The target is an MmcQ/YjbR family DNA-binding protein.

Target sequence: MKASYGGEPDFPFKKFPNYAVFRNPQNRKWYGLLMTVPLCKLTGDEKDQQEVTVLNLKLAEEKFPALLKQEDFFPAYHMNKQNWLSVLLNNDLPDEEVLAMLDESRAFTERKK

Starting binder sequence: SEAERLIDQIELGFESEDALERLLRRLRAADPARARRYYEEQLREWEESRAALRKFAPEYAAGNERARRYDREASELYDAVIPVLRRALAQ

Co-folded model of the target and the binder:
């Protein structure tokens, strides 16, 4: 998952030292946010207290209805939901699939008008 | 820089329209030219996102609970944020 980029993620928030931001190197726009949060932040069910690894990705709106049907995809945790989805990362997701989604997210930041 | 820090704070999210408006004002105070470029870019992007959400309304309505939740929450967010950005640009 790591080291496929020309640069490394940064950690711009002292309050959230584990929040890693992936930025497009040409325009500095966010294309990924990696974080560890309680699962209930995605599901809304207070019983879901276990900590999970979540990757927020920026994608085109037309993809969201189909993606949100998939078990690991949720409306983004955090207020900047504009074109953002949360993907629950687990040990069963292939690194290649995650990297492909990150590449798609980066490409989206290059195509915005 | 202070401007970039404020932009990152806005991008992570804000708790209310008032909070966003205060962050936008602080951005203008820190770097007026950068703020104006940011407001223009953001307004365009937010309006495009709202138009896209509305265009795909049938797909969201036919979706599962998560898709309908996203549609509802995004619609509310876009309608709240776009006027704030327009006011910031008008100043």
């Amino acid at each position: 998952m790591k080291a496929s980029y020309g640069g490394e993620p940064d950690f711009p928030f002292k309050k959230f030292p584990n929040y890693a931001v992936f930025r497009n190197p040409q325009n500095r726009k966010w294309y990924g946010l990696l974080m560890t949060v309680p699962l209930c932040k995605l599901t809304g069910d207070e019983k879901d207290q276990q900590e999970v690894t979540v990757l927020n990705l920026k994608l085109a709106e037309e993809k969201f209805p189909a993606l949100l049907k998939q078990e690991d995809f949720f409306p983004a945790y955090h207020m900047n939901k504009q074109n953002w989805l949360s993907v629950l990362l687990n040990n069963d997701l292939p690194d290649e699939e995650v990297l492909a989604m990150l590449d798609e997210s980066r490409a989206f930041t290059e195509r915005k008008k | 820089s202070e401007a970039e820090r404020l932009i990152d704070q806005i991008e992570l999210g804000f708790e209310s329209e008032d909070a966003l408006e205060r962050l936008l004002r602080r951005l203008r105070a820190a770097d007026p030219a950068r703020a104006r470029r940011y407001y223009e870019e953001q307004l365009r992007e937010w309006e495009e996102s709202r138009a896209a959400l509305r265009k795909f309304a049938p797909e969201y309505a036919a979706g599962n609970e998560r898709a309908r939740r996203y549609d509802r929450e995004a619609s509310e967010l876009y309608d709240a944020v776009i006027p704030v950005l327009r006011r910031a640009l008008a100043q």

All structures and binding outcomes here are computed predictions, not experimental measurements.

## Trial 1: E41->P + R44->I

With E41->P + R44->I in binder helix 3, predicted binding stays about where it was. Proline gives up the salt bridge from binder E41 to target K29, and position 44 has no steady target contact as either arginine or isoleucine. The bridge appears dispensable. The starting sequence remains the working design.

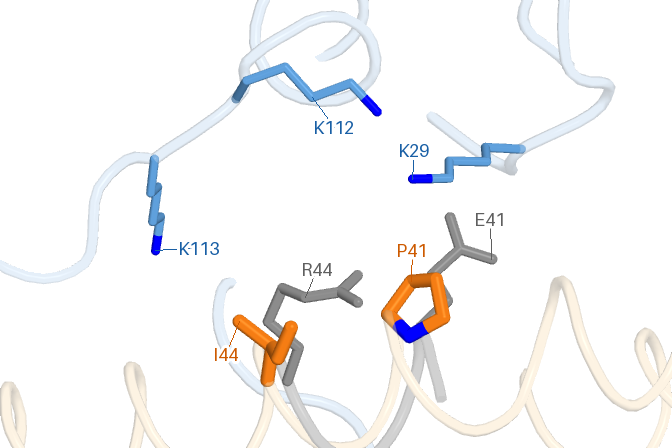
E41->P + R44->I near target K29, K112 and K113, with old side chains in gray, new ones in orange and target residues in blue. These views use one predicted model apiece and draw its polar contacts as dashes; only those that persist from model to model count as bonds in the text.

## Trial 2: D8->T + L12->F

D8->T + L12->F in binder helix 1 is predicted to disfavor binding. Threonine still lies against target F13 and W30, but loses the hydrogen bond to W30 and replaces the salt bridge to target R23 with a hydrogen bond. Phenylalanine reaches target L33 and the M79 backbone while leaving F16. Either the lost charge or the added bulk could be responsible, and neither mutation is kept.

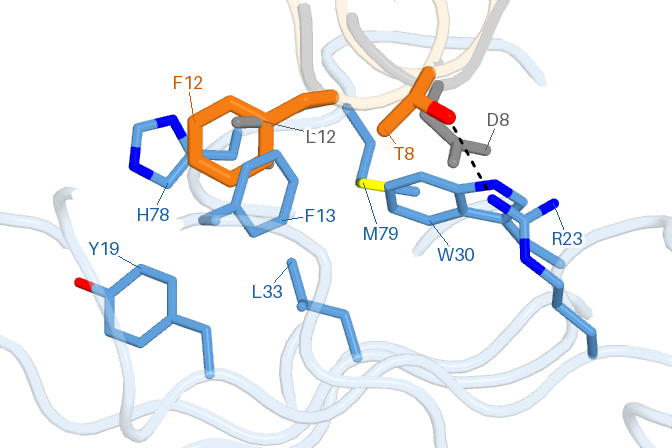
D8->T + L12->F with target F13, Y19, R23, W30, L33, H78 and M79.

## Trial 3: R44->E

In binder helix 3, R44->E leaves predicted affinity essentially unaltered. Neither side chain makes a lasting contact with the target, which probably explains why reversing the charge matters so little. The working design keeps its arginine.

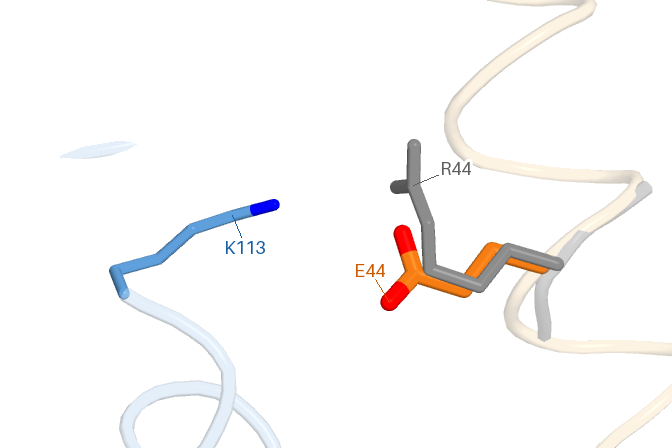
R44->E with target K113.

## Trial 4: D8->N + R66->Y

If the binder acquires D8->N + R66->Y, the complex is expected to be less stable. Asparagine only grazes target R23, without aspartate's salt bridge or its contacts with target F13 and W30. In helix 4, binder R66 donates hydrogen bonds to the backbone of target Q70, E71 and F73; tyrosine loses these and rests against target T43, F74 and P75. Both sites lose polar interactions, so the cost cannot be assigned to one. The pair is dropped.

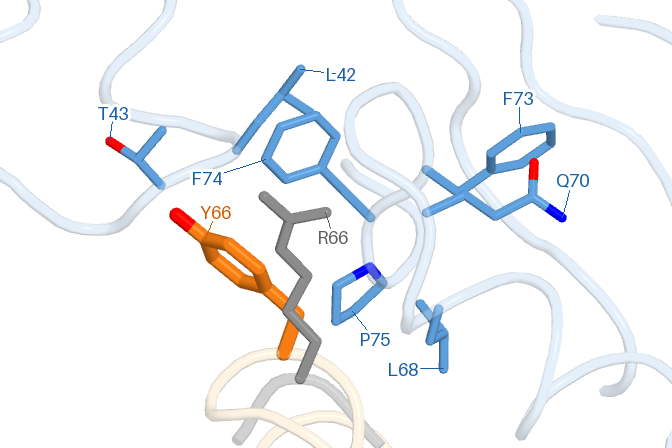
R66->Y with target T43, L68, Q70, F73, F74 and P75.

## Trial 5: W46->Y

Predicted binding goes up with W46->Y in binder helix 3. Tryptophan lies against target Q82, whereas tyrosine lies against neighboring K81. A smaller ring with a hydroxyl may suit this polar loop better, though the contacts do not clearly explain the gain: binder Y60 also loses a hydrogen bond to target E61, and binder Y70 stops packing against that residue. W46->Y enters the working design.

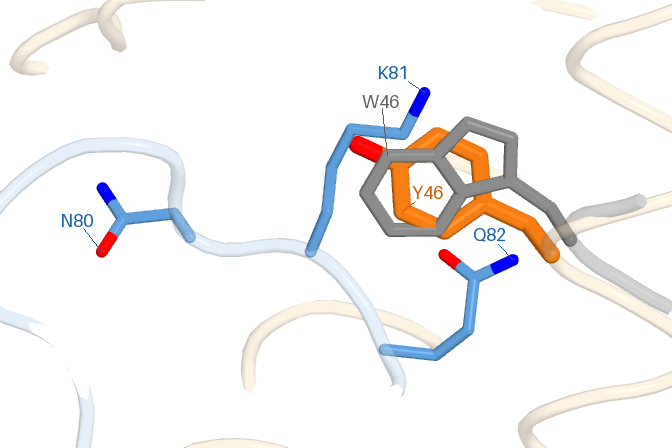
W46->Y with target N80, K81 and Q82.

## Trial 6: L12->Y

L12->Y in binder helix 1 works against binding in the prediction. Leucine nestles among target F13, F16, Y19, W30 and H78. Tyrosine adds a hydrogen bond to H78 and contact with target L33, but loses F16 and Y19, while binder D8 parts from target F13. This aromatic cluster seems to fit a compact, branched side chain better than another ring. Leucine stays.

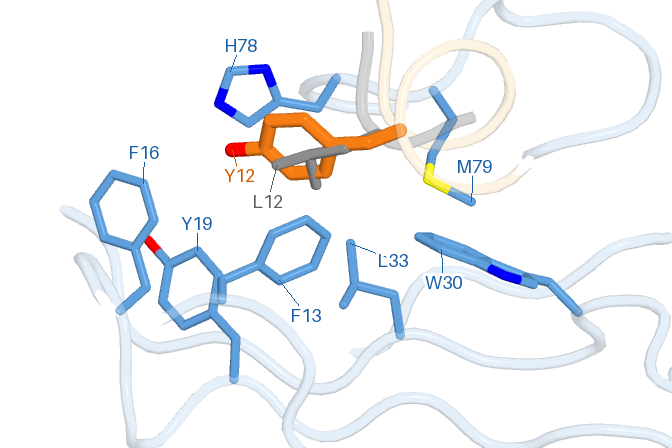
L12->Y with target F13, F16, Y19, W30, L33, H78 and M79.

## Trial 7: D8->P + R69->V

D8->P + R69->V, in binder helices 1 and 4, decreases computed affinity. Proline retains contact with target F13 but none with R23 or W30, and it may also strain the helix. Valine cannot reproduce the hydrogen bond from binder R69 to the backbone of target L42, and only brushes target P75. Either set of losses could matter, and the pair is not carried forward.

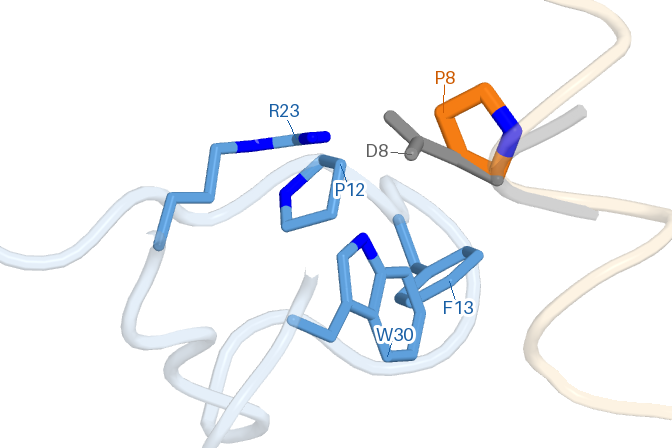
D8->P with target P12, F13, R23 and W30.

## Trial 8: R66->A

With R66->A in binder helix 4, the modelled complex is about as stable as before. Alanine gives up the hydrogen bonds to the backbone of target Q70, E71 and F73, leaving only glancing contact with target L68 and P75. The contacts do not explain why this loss costs so little. The working design retains R66.

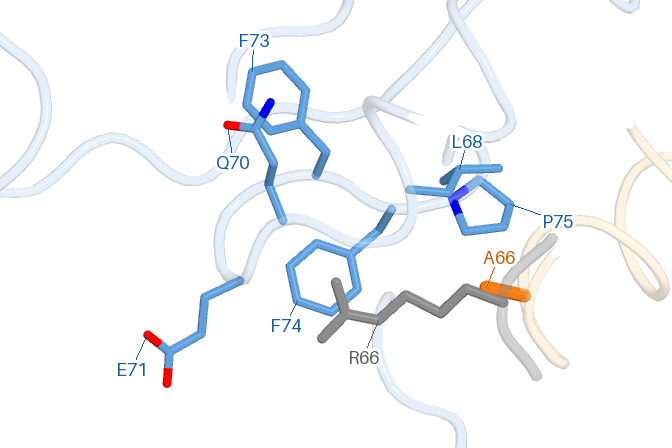
R66->A with target L68 and the Q70 to P75 loop.

## Trial 9: E59->D

Computed binding holds roughly steady with E59->D in binder helix 3. Both acids sit against target P65, so the extra length of glutamate seems unnecessary. New contacts elsewhere, from binder E48 to target K113 and from binder Y60 to the backbone of target E61, bring no clear benefit. The mutation is not kept.

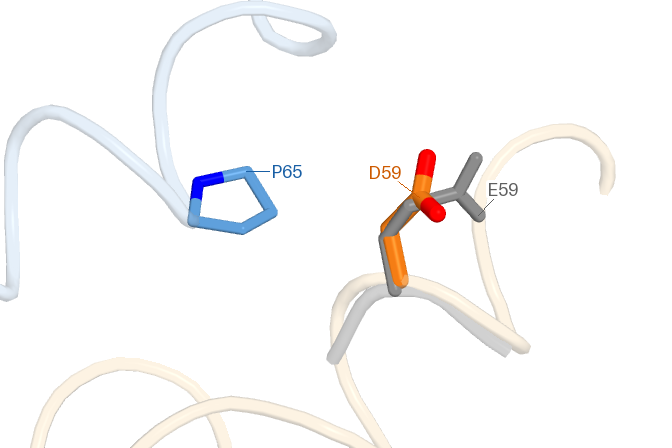
E59->D with target P65.

## Trial 10: Y70->L + A74->Y

Y70->L + A74->Y in binder helix 4 is predicted to favor binding. Leucine gives up a hydrogen bond to target E61 but still covers the hydrophobic patch of target F64, L68 and P75. At binder position 74, where alanine has no steady contact, tyrosine hydrogen-bonds to the backbone of target A76 and W84 and lies along target K81. Binder Q42 also gains a hydrogen bond to target Q82, and binder Y46 meets target N80.

Plausibly, leucine preserves the nonpolar fit while the new tyrosine spans a gap to unused backbone groups, though neither mutation is tested alone. Both join W46->Y in the working design.

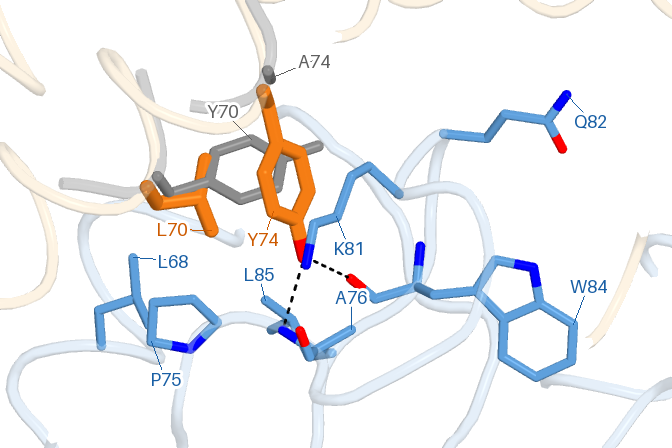
Y70->L + A74->Y with target L68, P75, A76, K81, Q82, W84 and L85.

## Trial 11: Q9->E

Within binder helix 1, Q9->E makes no clear difference to predicted affinity. Glutamine and glutamate both merely skim target F13, and the added charge finds no partner on the target. The working design is unchanged.

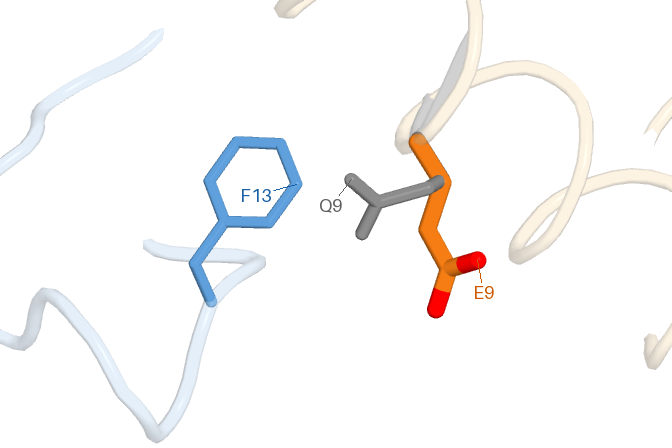
Q9->E with target F13.

## Trial 12: R66->A

If the current working design acquires R66->A, the complex is predicted to be less stable. Alanine still meets target L68 and P75, but loses the packing against target E71 and F74 and the hydrogen bonds to that loop's backbone. The same mutation is roughly neutral in trial 8, so arginine's value appears to depend on the rest of helix 4, which now carries L70 and Y74. Binder R66 stays.

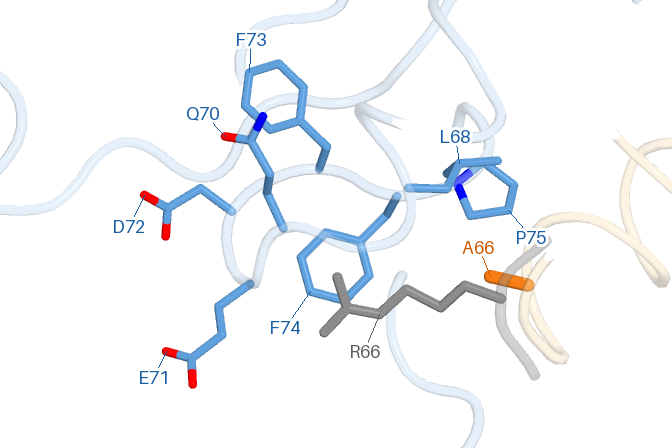
R66->A with target L68, Q70, E71, D72, F73, F74 and P75.

## Trial 13: Y60->E + R66->A

Predicted binding falls sharply with Y60->E + R66->A. In helix 3, binder Y60 covers target F64 and P65, whereas glutamate hardly reaches target E62 and P65. Alanine at binder position 66 now has no steady contact at all. The drop exceeds that of R66->A alone, suggesting that swapping a ring for a charge beside this hydrophobic patch adds its own cost, at least once the arginine is gone. Neither mutation is kept.

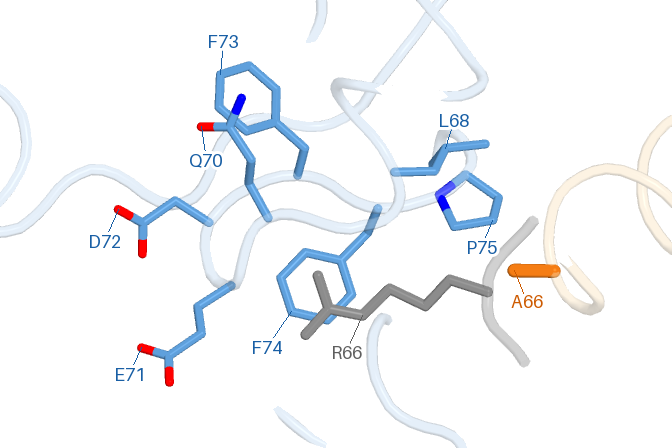
R66->A, one of the paired mutations, with target L68 and Q70 to P75.

## Trial 14: E41->Q

E41->Q in binder helix 3 has a roughly neutral influence on modelled binding. The amide cannot form glutamate's salt bridge and makes only faint contact with target K29. As in trial 1, the bridge seems to add little, perhaps because water competes for both charges. The working design keeps E41.

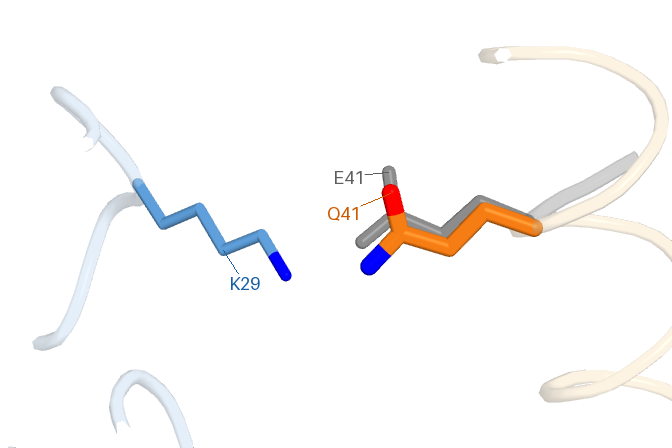
E41->Q with target K29.

## Trial 15: Q42->E + L70->K

Q42->E + L70->K, in binder helices 3 and 4, lowers predicted affinity. Glutamate trades a hydrogen bond to target Q82 for a salt bridge to target K81, which also pairs with binder E45. Lysine keeps leucine's contacts and adds target L85, but brings a charge into a nonpolar patch. Meanwhile, binder Y74 loses its hydrogen bonds to the target backbone. These costs may outweigh the new bridges, although the mutations are not tested separately. Both are dropped.

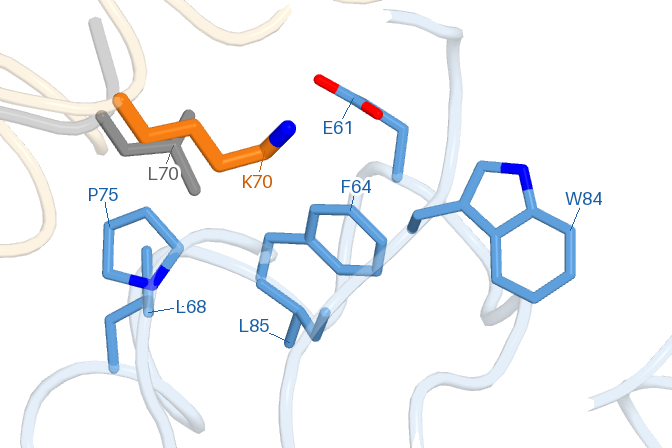
L70->K with target E61, F64, L68, P75, W84 and L85.

## Trial 16: L12->Y + E45->Q

Should the binder take on L12->Y + E45->Q, the complex is expected to be far less stable. Tyrosine again loses target F16 and Y19, and this time the backbone hydrogen bond to target M79 goes too. In helix 3, position 45 exchanges faint contact with target K29 and Q82 for a hydrogen bond to the backbone of target K113. Trial 6 makes tyrosine a likely contributor, but the larger drop could reflect E45->Q or the changed working design. The pair is set aside.

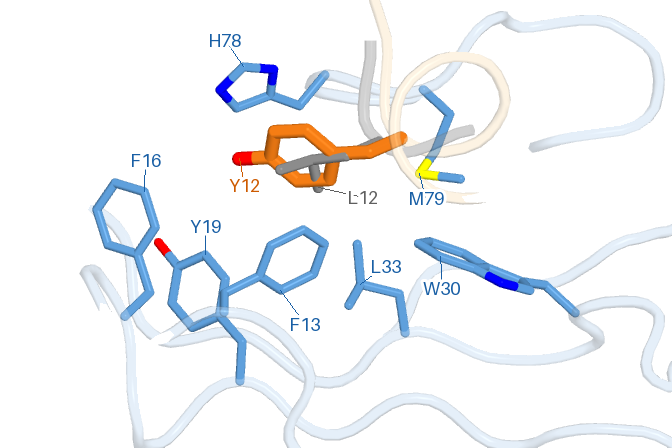
L12->Y, one of the paired mutations, with target F13, F16, Y19, W30, L33, H78 and M79.

## Trial 17: D8->E + R66->L

With D8->E + R66->L, computed binding drops steeply. Glutamate preserves the salt bridge to target R23 and the packing against W30, but loses the W30 hydrogen bond and contact with target F13. Leucine touches target F74 and P75, yet its side chain cannot hydrogen-bond to the loop backbone. Keeping the charge at one site and some packing at the other appears insufficient, though each mutation's share is unknown. Neither is kept.

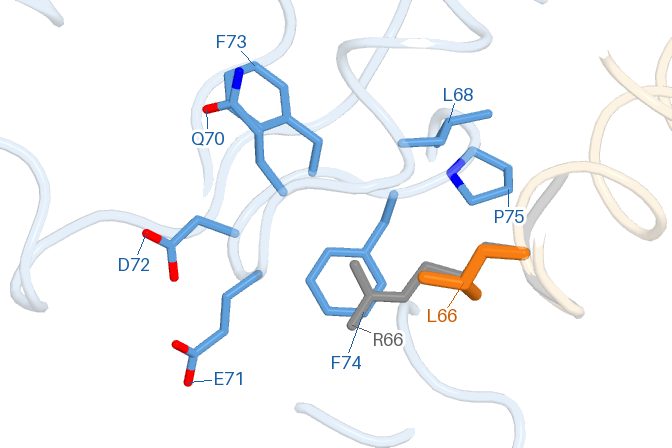
R66->L with target L68 and the Q70 to P75 loop.

## The resulting design

The best design overall carries W46->Y + Y70->L + A74->Y and is predicted to bind far better than the starting binder, with a confidently modelled interface.

Final binder sequence: SEAERLIDQIELGFESEDALERLLRRLRAADPARARRYYEEQLREYEESRAALRKFAPEYAAGNERARRLDREYSELYDAVIPVLRRALAQ

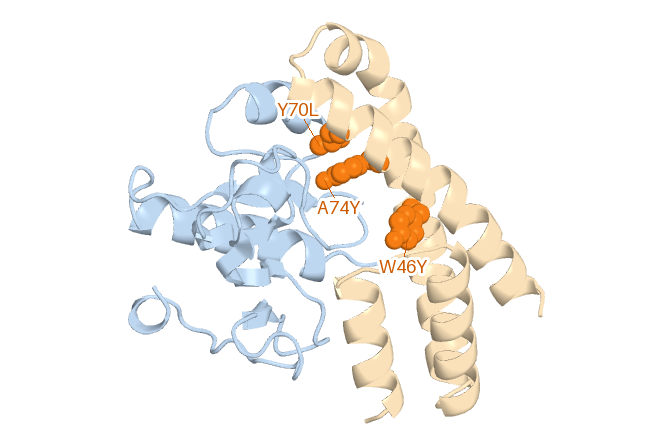
The whole final complex, with the target in pale blue, the binder in pale orange and side chains that differ from the start as orange spheres.

## What the predictions favor

On binder helix 1, the predictions favor leucine at position 12, within the target's aromatic cluster, and aspartate at 8, which engages target R23, W30 and F13 together. Every replacement of D8 fares worse, though always alongside another mutation.

On helices 3 and 4, they favor tyrosine over tryptophan at 46, beside target N80 to Q82, and nonpolar cover from binder Y60 and L70 over target F64, P65, L68 and P75. Binder L70 is supported as a pair with Y74, whose hydroxyl can reach the target backbone. With that pair present, position 66 is best left as arginine, a long hydrogen-bond donor to the backbone of target Q70, E71 and F73.

Binder positions 9, 41, 44 and 59 tolerate the mutations tried, without gain. The changes to avoid are aromatic rings at 12, short or hydrophobic replacements at 66 and, on the evidence of paired mutations, replacing D8 or placing a charge at 60 or 70 against the target's hydrophobic patch.